Mutating a minibinder against the tryptophan synthase alpha chain

The starting design was a 63-residue minibinder with three helices, set against a largely loop-lined site on the tryptophan synthase alpha chain.

Target sequence: MTTRIDRRMAKLKTEGRPALVTYFMGGDPDYDTSLSIMKALPGAGSDIIELGMPFSDPMADGPAIQAAGLRALKGGQTLVKTLKMASEFRAGDNETPIVLMGYYNPIYIYGVDRFLKDALASGIDGLIVVDLPPEMDEELCIPALKAGINFIRLATPTTDDKRLPKVLQNTSGFVYYVSMTGITGSALADTGKVAAAVNRIKGHTDLPVCVGFGVKTAEQARVIGANADGVVVGTAIVNAVANVLGPKGEKTADPAEAVATLVSGLAQGVRSARLAAAE

Starting binder: MSELKKMLLDYLKKFGIELSDEDIEKTYEKLLKYSGVTADMSQEEKEIYFEQAILRWLFENFH

Co-folded model of the target and the binder:
């Protein structure tokens, strides 16, 4: 069975352009505003939505995504409400793929079989669960695949050729390659590193490879998109929301409009990445 | 130096993340605690659990 993710990636391959994958935190800064952000993403140029599920655990002192999660939790966001948000989005959009991104413990507490049933019914197409290794695929990944939900796995520069087959074994939808390719040198150096990483992974799989972490600008999106099947943007979107909130959480501007403006610029970058090749 | 700490240092190097020696120790101890690693695990099991803690940390800080 094919998912919306599988169909979207196939369509974009035929069109000769990479996907723009956009992350936002469900419930940040509140449920209704967050839903308006989600609804704005496709029109702004997002090809795939990563819907973040907030979870409070004092594991790290990470500022942007952790702060977004805390704002969402303070506003009462739950996994149940996060699935409801996807269902409400589906009332107006049955085409844009949704990837739920988060953590295993809330899913385990929800009940894996009940979660998968409700996620599928809510219109979730895939999962990224950052704290489940492939050795634990019987916990969630294999049941998810049987339910018709993609399970998307992270690969990193430390994932060597011995490890890659295990990481990829039950991966579906796309591979999320995690790289801090922030522009510290020339754009050509970043292009070479992205191309080398994607080629190495493609030696092990036919799956699309989407590249993320640290993408903030249209130029970065263009550089990464030149040699990847998709570009993943997270913290820049979370920060666009945060930047229009005052010290007490009051909206100083419309967060959905701020996000749409950012995403539109990123989409222009992504769509320009392969102009010579597409022509 | 433990093999798990070497794993953290390798991730920091490959991602270009610079932390002070003090912050490296704090991060290592935090990740070790939250990974669920126990003394009776095999070295292979310890590395699997600890790597997932590192991946979660990378997501929370840099995604």
């Amino acid at each position: 069975m094919t998912t919306r993710i599988d169909r979207r990636m196939a369509k974009l391959k035929t069109e000769g352009r990479p996907a723009l994958v956009t992350y936002f935190m469900g419930g940040d800064p509140d449920y209704d505003t967050s839903l308006s952000i989600m609804k704005a993403l496709p029109g702004a140029g997002s090809d795939i939505i990563e819907l973040g599920m907030p979870f409070s655990d004092p594991m790290a002192d990470g500022p942007a995504i952790q702060a977004a999660g805390l704002r969402a939790l303070k506003g009462g966001q739950t996994l149940v409400k996060t699935l409801k948000m996807a269902s409400e989005f589906r009332a107006g959009d049955n085409e844009t793929p949704i990837v739920l991104m988060g953590y295993y413990n809330p899913i385990y507490i929800y009940g894996v079989d009940r979660f998968l049933k409700d996620a599928l019914a809510s219109g979730i197409d895939g999962l990224i669960v950052v704290d489940l290794p492939p050795e634990m695929d019987e916990e969630l990944c294999i049941p998810a695949l049987k339910a018709g939900i993609n399970f998307i796995r992270l690969a990193t520069p430390t994932t060597d050729d011995k490890r890659l087959p295990k990481v990829l074994q039950n991966t579906s939808g796309f591979v999320y390659y995690v790289s801090m390719t922030g522009i510290t040198g020339s754009a050509l150096a970043d292009t070479g590193k992205v191309a080398a990483a994607v080629n190495r992974i493609k030696g092990h799989t036919d799956l699309p490879v989407c590249v993320g972490f640290g993408v903030k600008t249209a130029e970065q999106a263009r550089v990464i998109g030149a040699n990847a099947d998709g570009v993943v943007v997270g913290t820049a979107i979370v920060n666009a929301v945060a930047n229009v909130l005052g010290p007490k959480g009051e909206k100083t501007a419309d967060p959905a409009e701020a996000v749409a403006t950012l995403v539109s610029g990123l989409a222009q970058g992504v769509r320009s990445a392969r102009l010579a090749a597409a022509e | 130096m433990s093999e798990l700490k070497k794993m953290l240092l390798d991730y920091l190097k490959k991602f270009g993340i610079e932390l002070s020696d003090e912050d490296i120790e704090k991060t290592y101890e935090k990740l070790l605690k939250y990974s669920g690693v126990t003394a009776d695990m095999s070295q292979e099991e310890k590395e699997i659990y600890f790597e997932q803690a590192i991946l979660r940390w990378l997501f929370e800080n840099f995604h």

On the binder's first helix, Y11, K14 and F15 lay along the target's T156 to T158 loop. On the second, K30 and Y34 met the target around P58, M59 and D61. The third helix ran past the target's P133 and D57 and brought binder F59 and the terminal H63 up to target Y23, I65 and M101.

All structures and effects described here were computed, not measured. Each trial was compared with the best design up to that point, called the reference.

In trial 1, Q52R on the third helix was predicted to leave binding about the same. The glutamine had rested against target D131, L132 and P133. The arginine formed a salt bridge and a backbone hydrogen bond with D131, but binder R56 lost touch with target F55 and V130, which may have offset the gain.

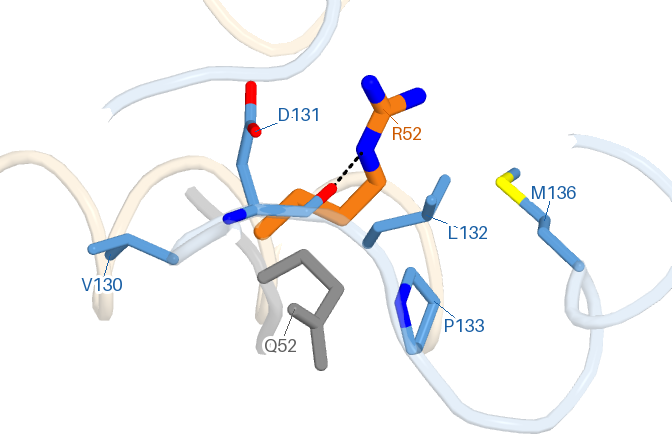
Q52R beside target D131, L132, P133 and M136, with the old side chain in gray, the new one in orange and target residues in blue. Only one of the repeated predictions is pictured each time, with dashes for its possible hydrogen bonds; the discussion ignores those that don't recur across predictions.

Trial 2 combined W57L and F62I, near the end of that helix, and was predicted to impair binding. Both residues at binder position 57 only grazed target M59. At 62, a backbone hydrogen bond to target G214 gave way to contact with F213, while binder F59 lost target I65. The helix end may have been seated less well, but neither mutation could be blamed individually.

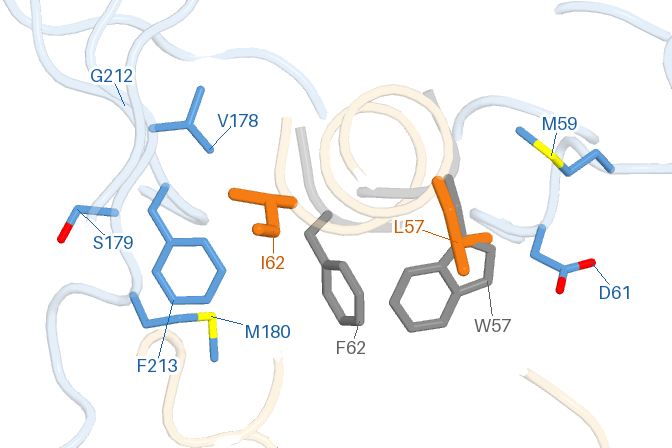
W57L and F62I with target M59, D61, M180 and F213.

Trial 3, I48V with A53G, made no appreciable difference to predicted binding. Valine reached target P133 and E135 just as isoleucine had, and binder position 53 only brushed target M59 either way. The trimmed methyl groups apparently contributed little.

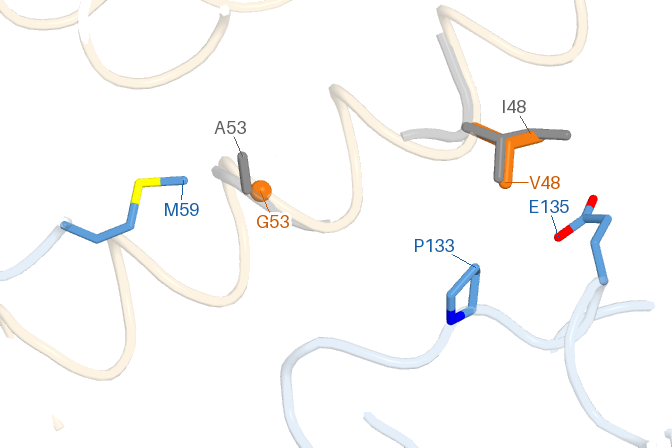
I48V and A53G with target M59, P133 and E135.

F62Y and H63F, paired in trial 4, also left predicted binding roughly level. The tyrosine leaned on target F213. Phenylalanine at 63 gave up the histidine's hydrogen bonds to target E50, Y176 and T235, but added contact with V232 and G234 and took over the backbone bond to G214. Extra nonpolar contact may have compensated for the lost polar bonds.

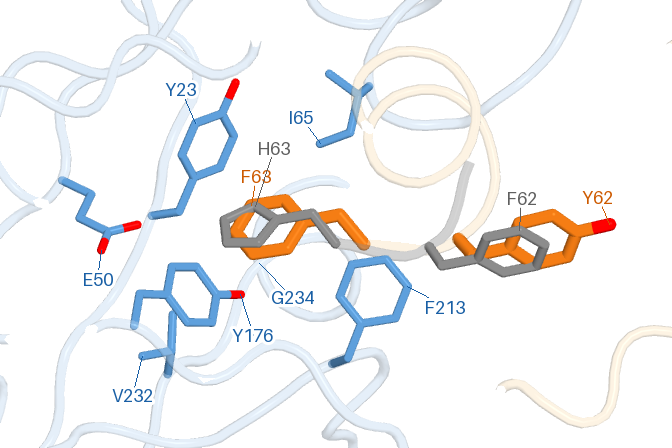
F62Y and H63F among target Y23, E50, Y176, F213 and V232.

Trial 5 introduced L58W on the third helix, which was predicted to impair binding. The leucine had only skimmed target F213, whereas tryptophan pressed against L154, V178 and F213. Binder H63 lost its own contact with F213, so the large ring may have gained its place at a neighbor's expense.

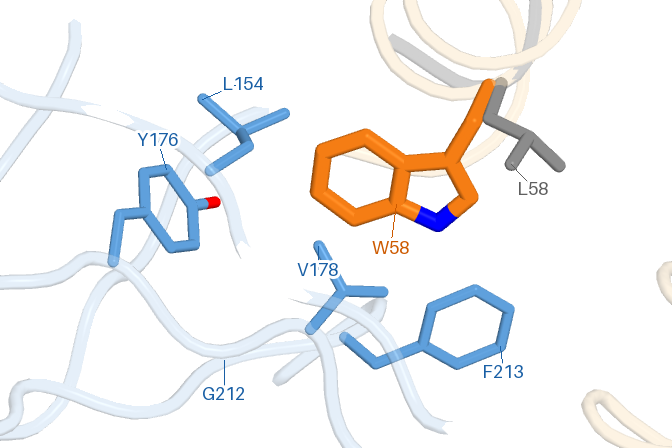
L58W near target L154, V178 and F213.

In trial 6, F15W on the first helix was predicted to impair binding as well. Phenylalanine had touched target T156, P157, V178 and M180. Tryptophan kept V178 and M180 and reached S179 and F213, but left T156 and P157, and binder K14 also lost P157. The bulkier ring seemed to fit poorly beside this loop.

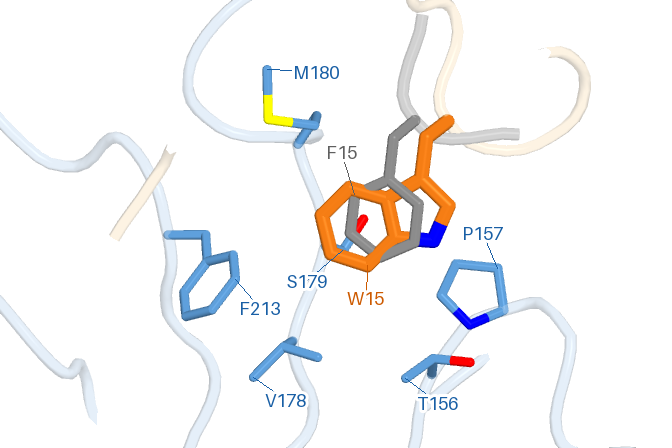
F15W with target T156, P157, V178, M180 and F213.

Trial 7 placed methionine at the same position, and F15M was predicted to improve binding. It retained target P157, V178 and M180 while giving up T156, and a slender, flexible chain plausibly settled among them more easily than a ring. Binder E51 also gained a salt bridge to target R163, although that had appeared in trials 1 and 5 without any net benefit. The F15M design became the reference.

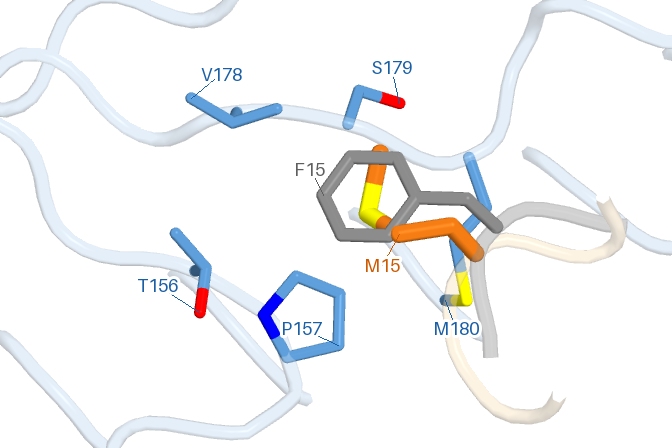
F15M with target T156, P157, V178 and M180.

E60S, in trial 8, had little effect on predicted binding. The glutamate on the third helix had hydrogen-bonded to target Y103, while serine made only glancing contacts there and around target D57 and A60. The glutamate's bond was apparently dispensable, and the reference stayed as it was.

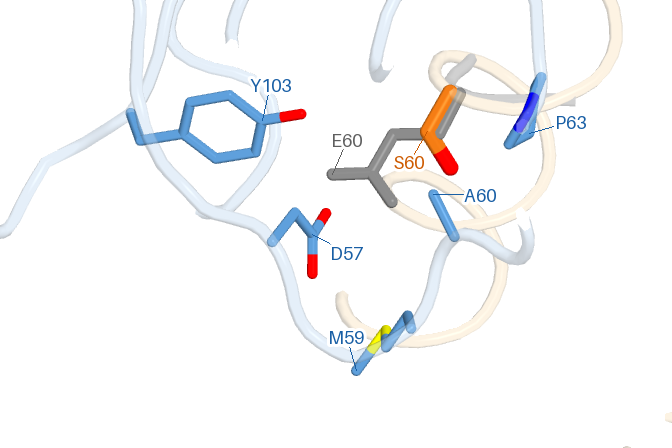
E60S near target D57, A60 and Y103.

Trial 9 paired F59M with E60S and was predicted to improve binding. Binder F59 had touched target Y23, I65, M101, Y103 and V130. Methionine kept M101 and V130 and exchanged the others for L154, Y176 and F213, and the serine now hydrogen-bonded to Y103. Since E60S alone had been neutral, the gain probably came from methionine adapting to this largely nonpolar pocket, though it may have needed the smaller neighbor. Both mutations were carried forward.

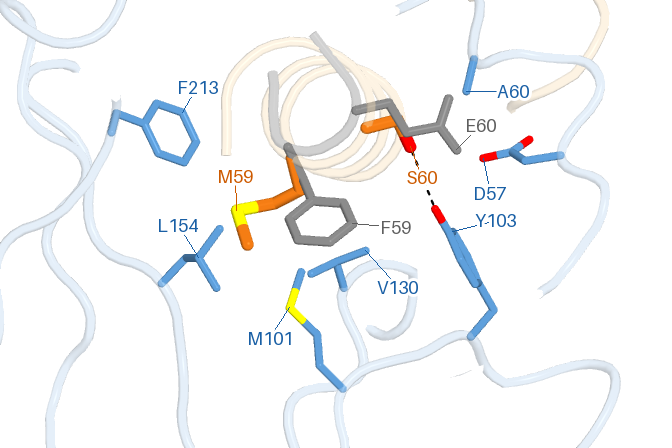
F59M and E60S with target A60, M101, Y103, V130, L154 and F213.

In trial 10, Y11E on the first helix was predicted to improve binding. In the reference, the tyrosine lay against target T156 and T158 without hydrogen bonding to either. Glutamate kept that contact and bonded to both. A carboxylate is a good acceptor for threonine hydroxyls and backbone amides, which probably explains the gain. Y11E joined the reference.

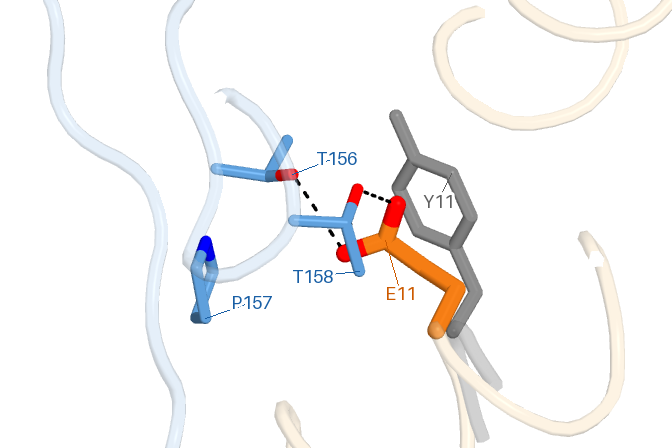
Y11E beside target T156, P157 and T158.

Trial 11 made L31K on the second helix, and the prediction was impaired binding. Lysine preserved the leucine's contact with target M59 and added a salt bridge to target D61, so the contacts did not explain the loss. Possibly a charge was costly beside the methionine, especially with binder K30 already pairing with D61 in the reference.

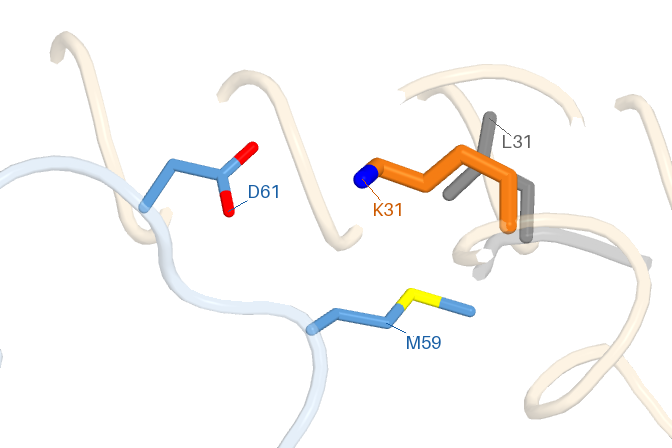
L31K with target M59 and D61.

With Q52W in trial 12, predicted binding was essentially unchanged. Tryptophan surrendered the glutamine's hydrogen bond to the backbone of target V130 and its contact with D131, kept L132 and P133, and reached P134 and R153. As with arginine earlier, the position seemed able to trade one set of contacts for another.

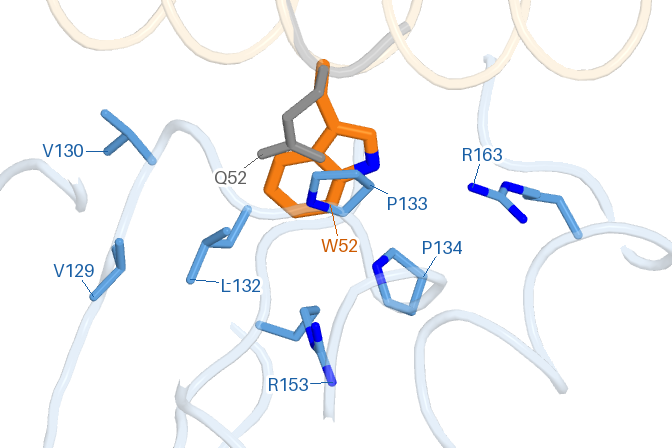
Q52W with target V130, L132, P133, P134 and R153.

Trial 13, M15W, was predicted to impair binding. Tryptophan retained the methionine's contacts with target P157, V178, S179 and F213 and added M180, but binder L58 lost F213. Tryptophan had now fared poorly here in two backgrounds, once even with P157 retained, which suggested crowding more than the loss of any particular contact.

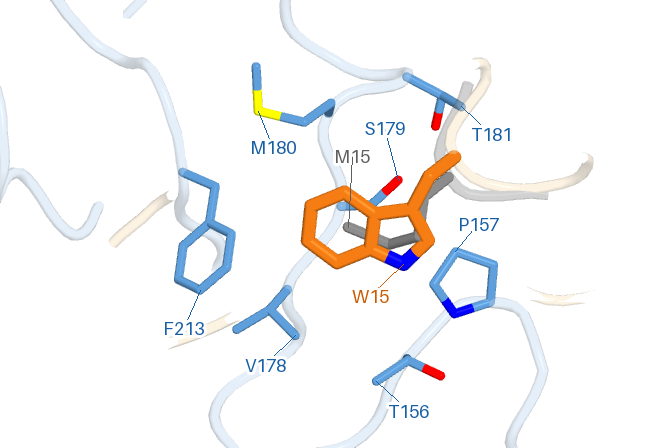
M15W with target P157, V178, S179, M180 and F213.

K30Y and R56Q together, in trial 14, were predicted to impair binding. Tyrosine still touched target M59 but lost the lysine's salt bridge to target D61. Glutamine lost the arginine's salt bridge to target D57 and its contacts with M59 and Y103, lying against V130 and D131 instead. Binder L31 and Y34 also lost contacts with the target's D57 to D61 loop. Removing positive charge probably loosened the hold on this acidic stretch, though the two mutations were not tested separately.

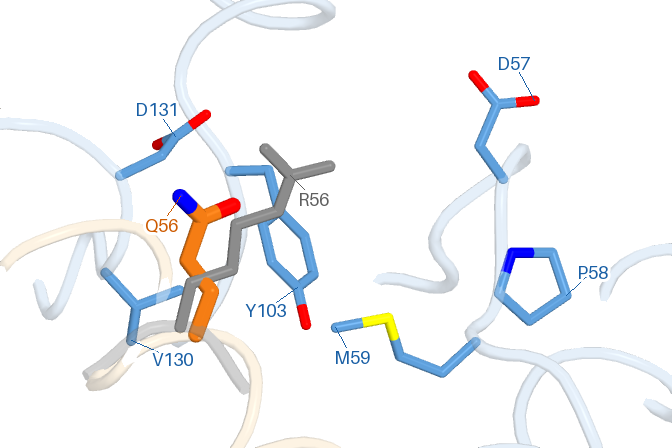
R56Q with target D57, M59, Y103, V130 and D131.

The best design overall came from trial 10 and carried Y11E, F15M, F59M and E60S. Its binding was predicted to be much better than that of the starting design, and its interface was modelled with confidence.

Final binder: MSELKKMLLDELKKMGIELSDEDIEKTYEKLLKYSGVTADMSQEEKEIYFEQAILRWLMSNFH

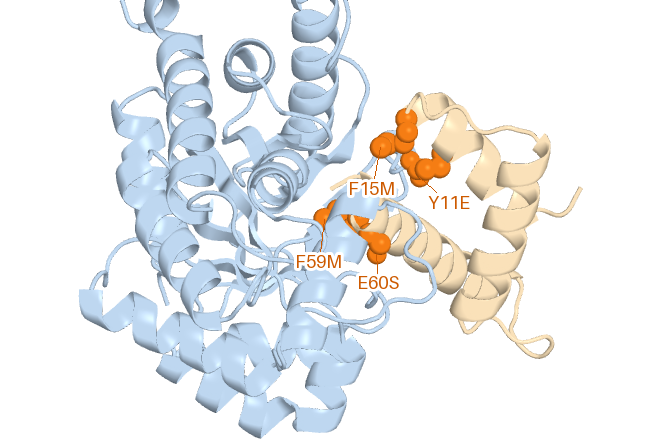
The final complex, with the target in pale blue, the binder in pale orange and the side chains that differ from the start as orange spheres.

For this target, the predictions favored flexible nonpolar side chains around F213: methionine at binder position 15, against target P157 and V178, and methionine at 59, tested only alongside S60, against target M101, V130, L154 and Y176. They favored a hydrogen-bond acceptor, glutamate, at binder position 11, facing target T156 and T158. They also supported keeping binder K30 and R56 opposite target D61 and D57, and leucine at 31 against target M59.

Binder H63 made hydrogen bonds to target E50 and Y176, though phenylalanine was tolerated there together with Y62, and binder positions 48, 52, 53 and 60 accepted the substitutions tried. The changes to avoid were tryptophan at binder 15 or 58, lysine at 31, and the pairs W57L with F62I and K30Y with R56Q. Added contacts or a new salt bridge did not by themselves ensure better predicted binding.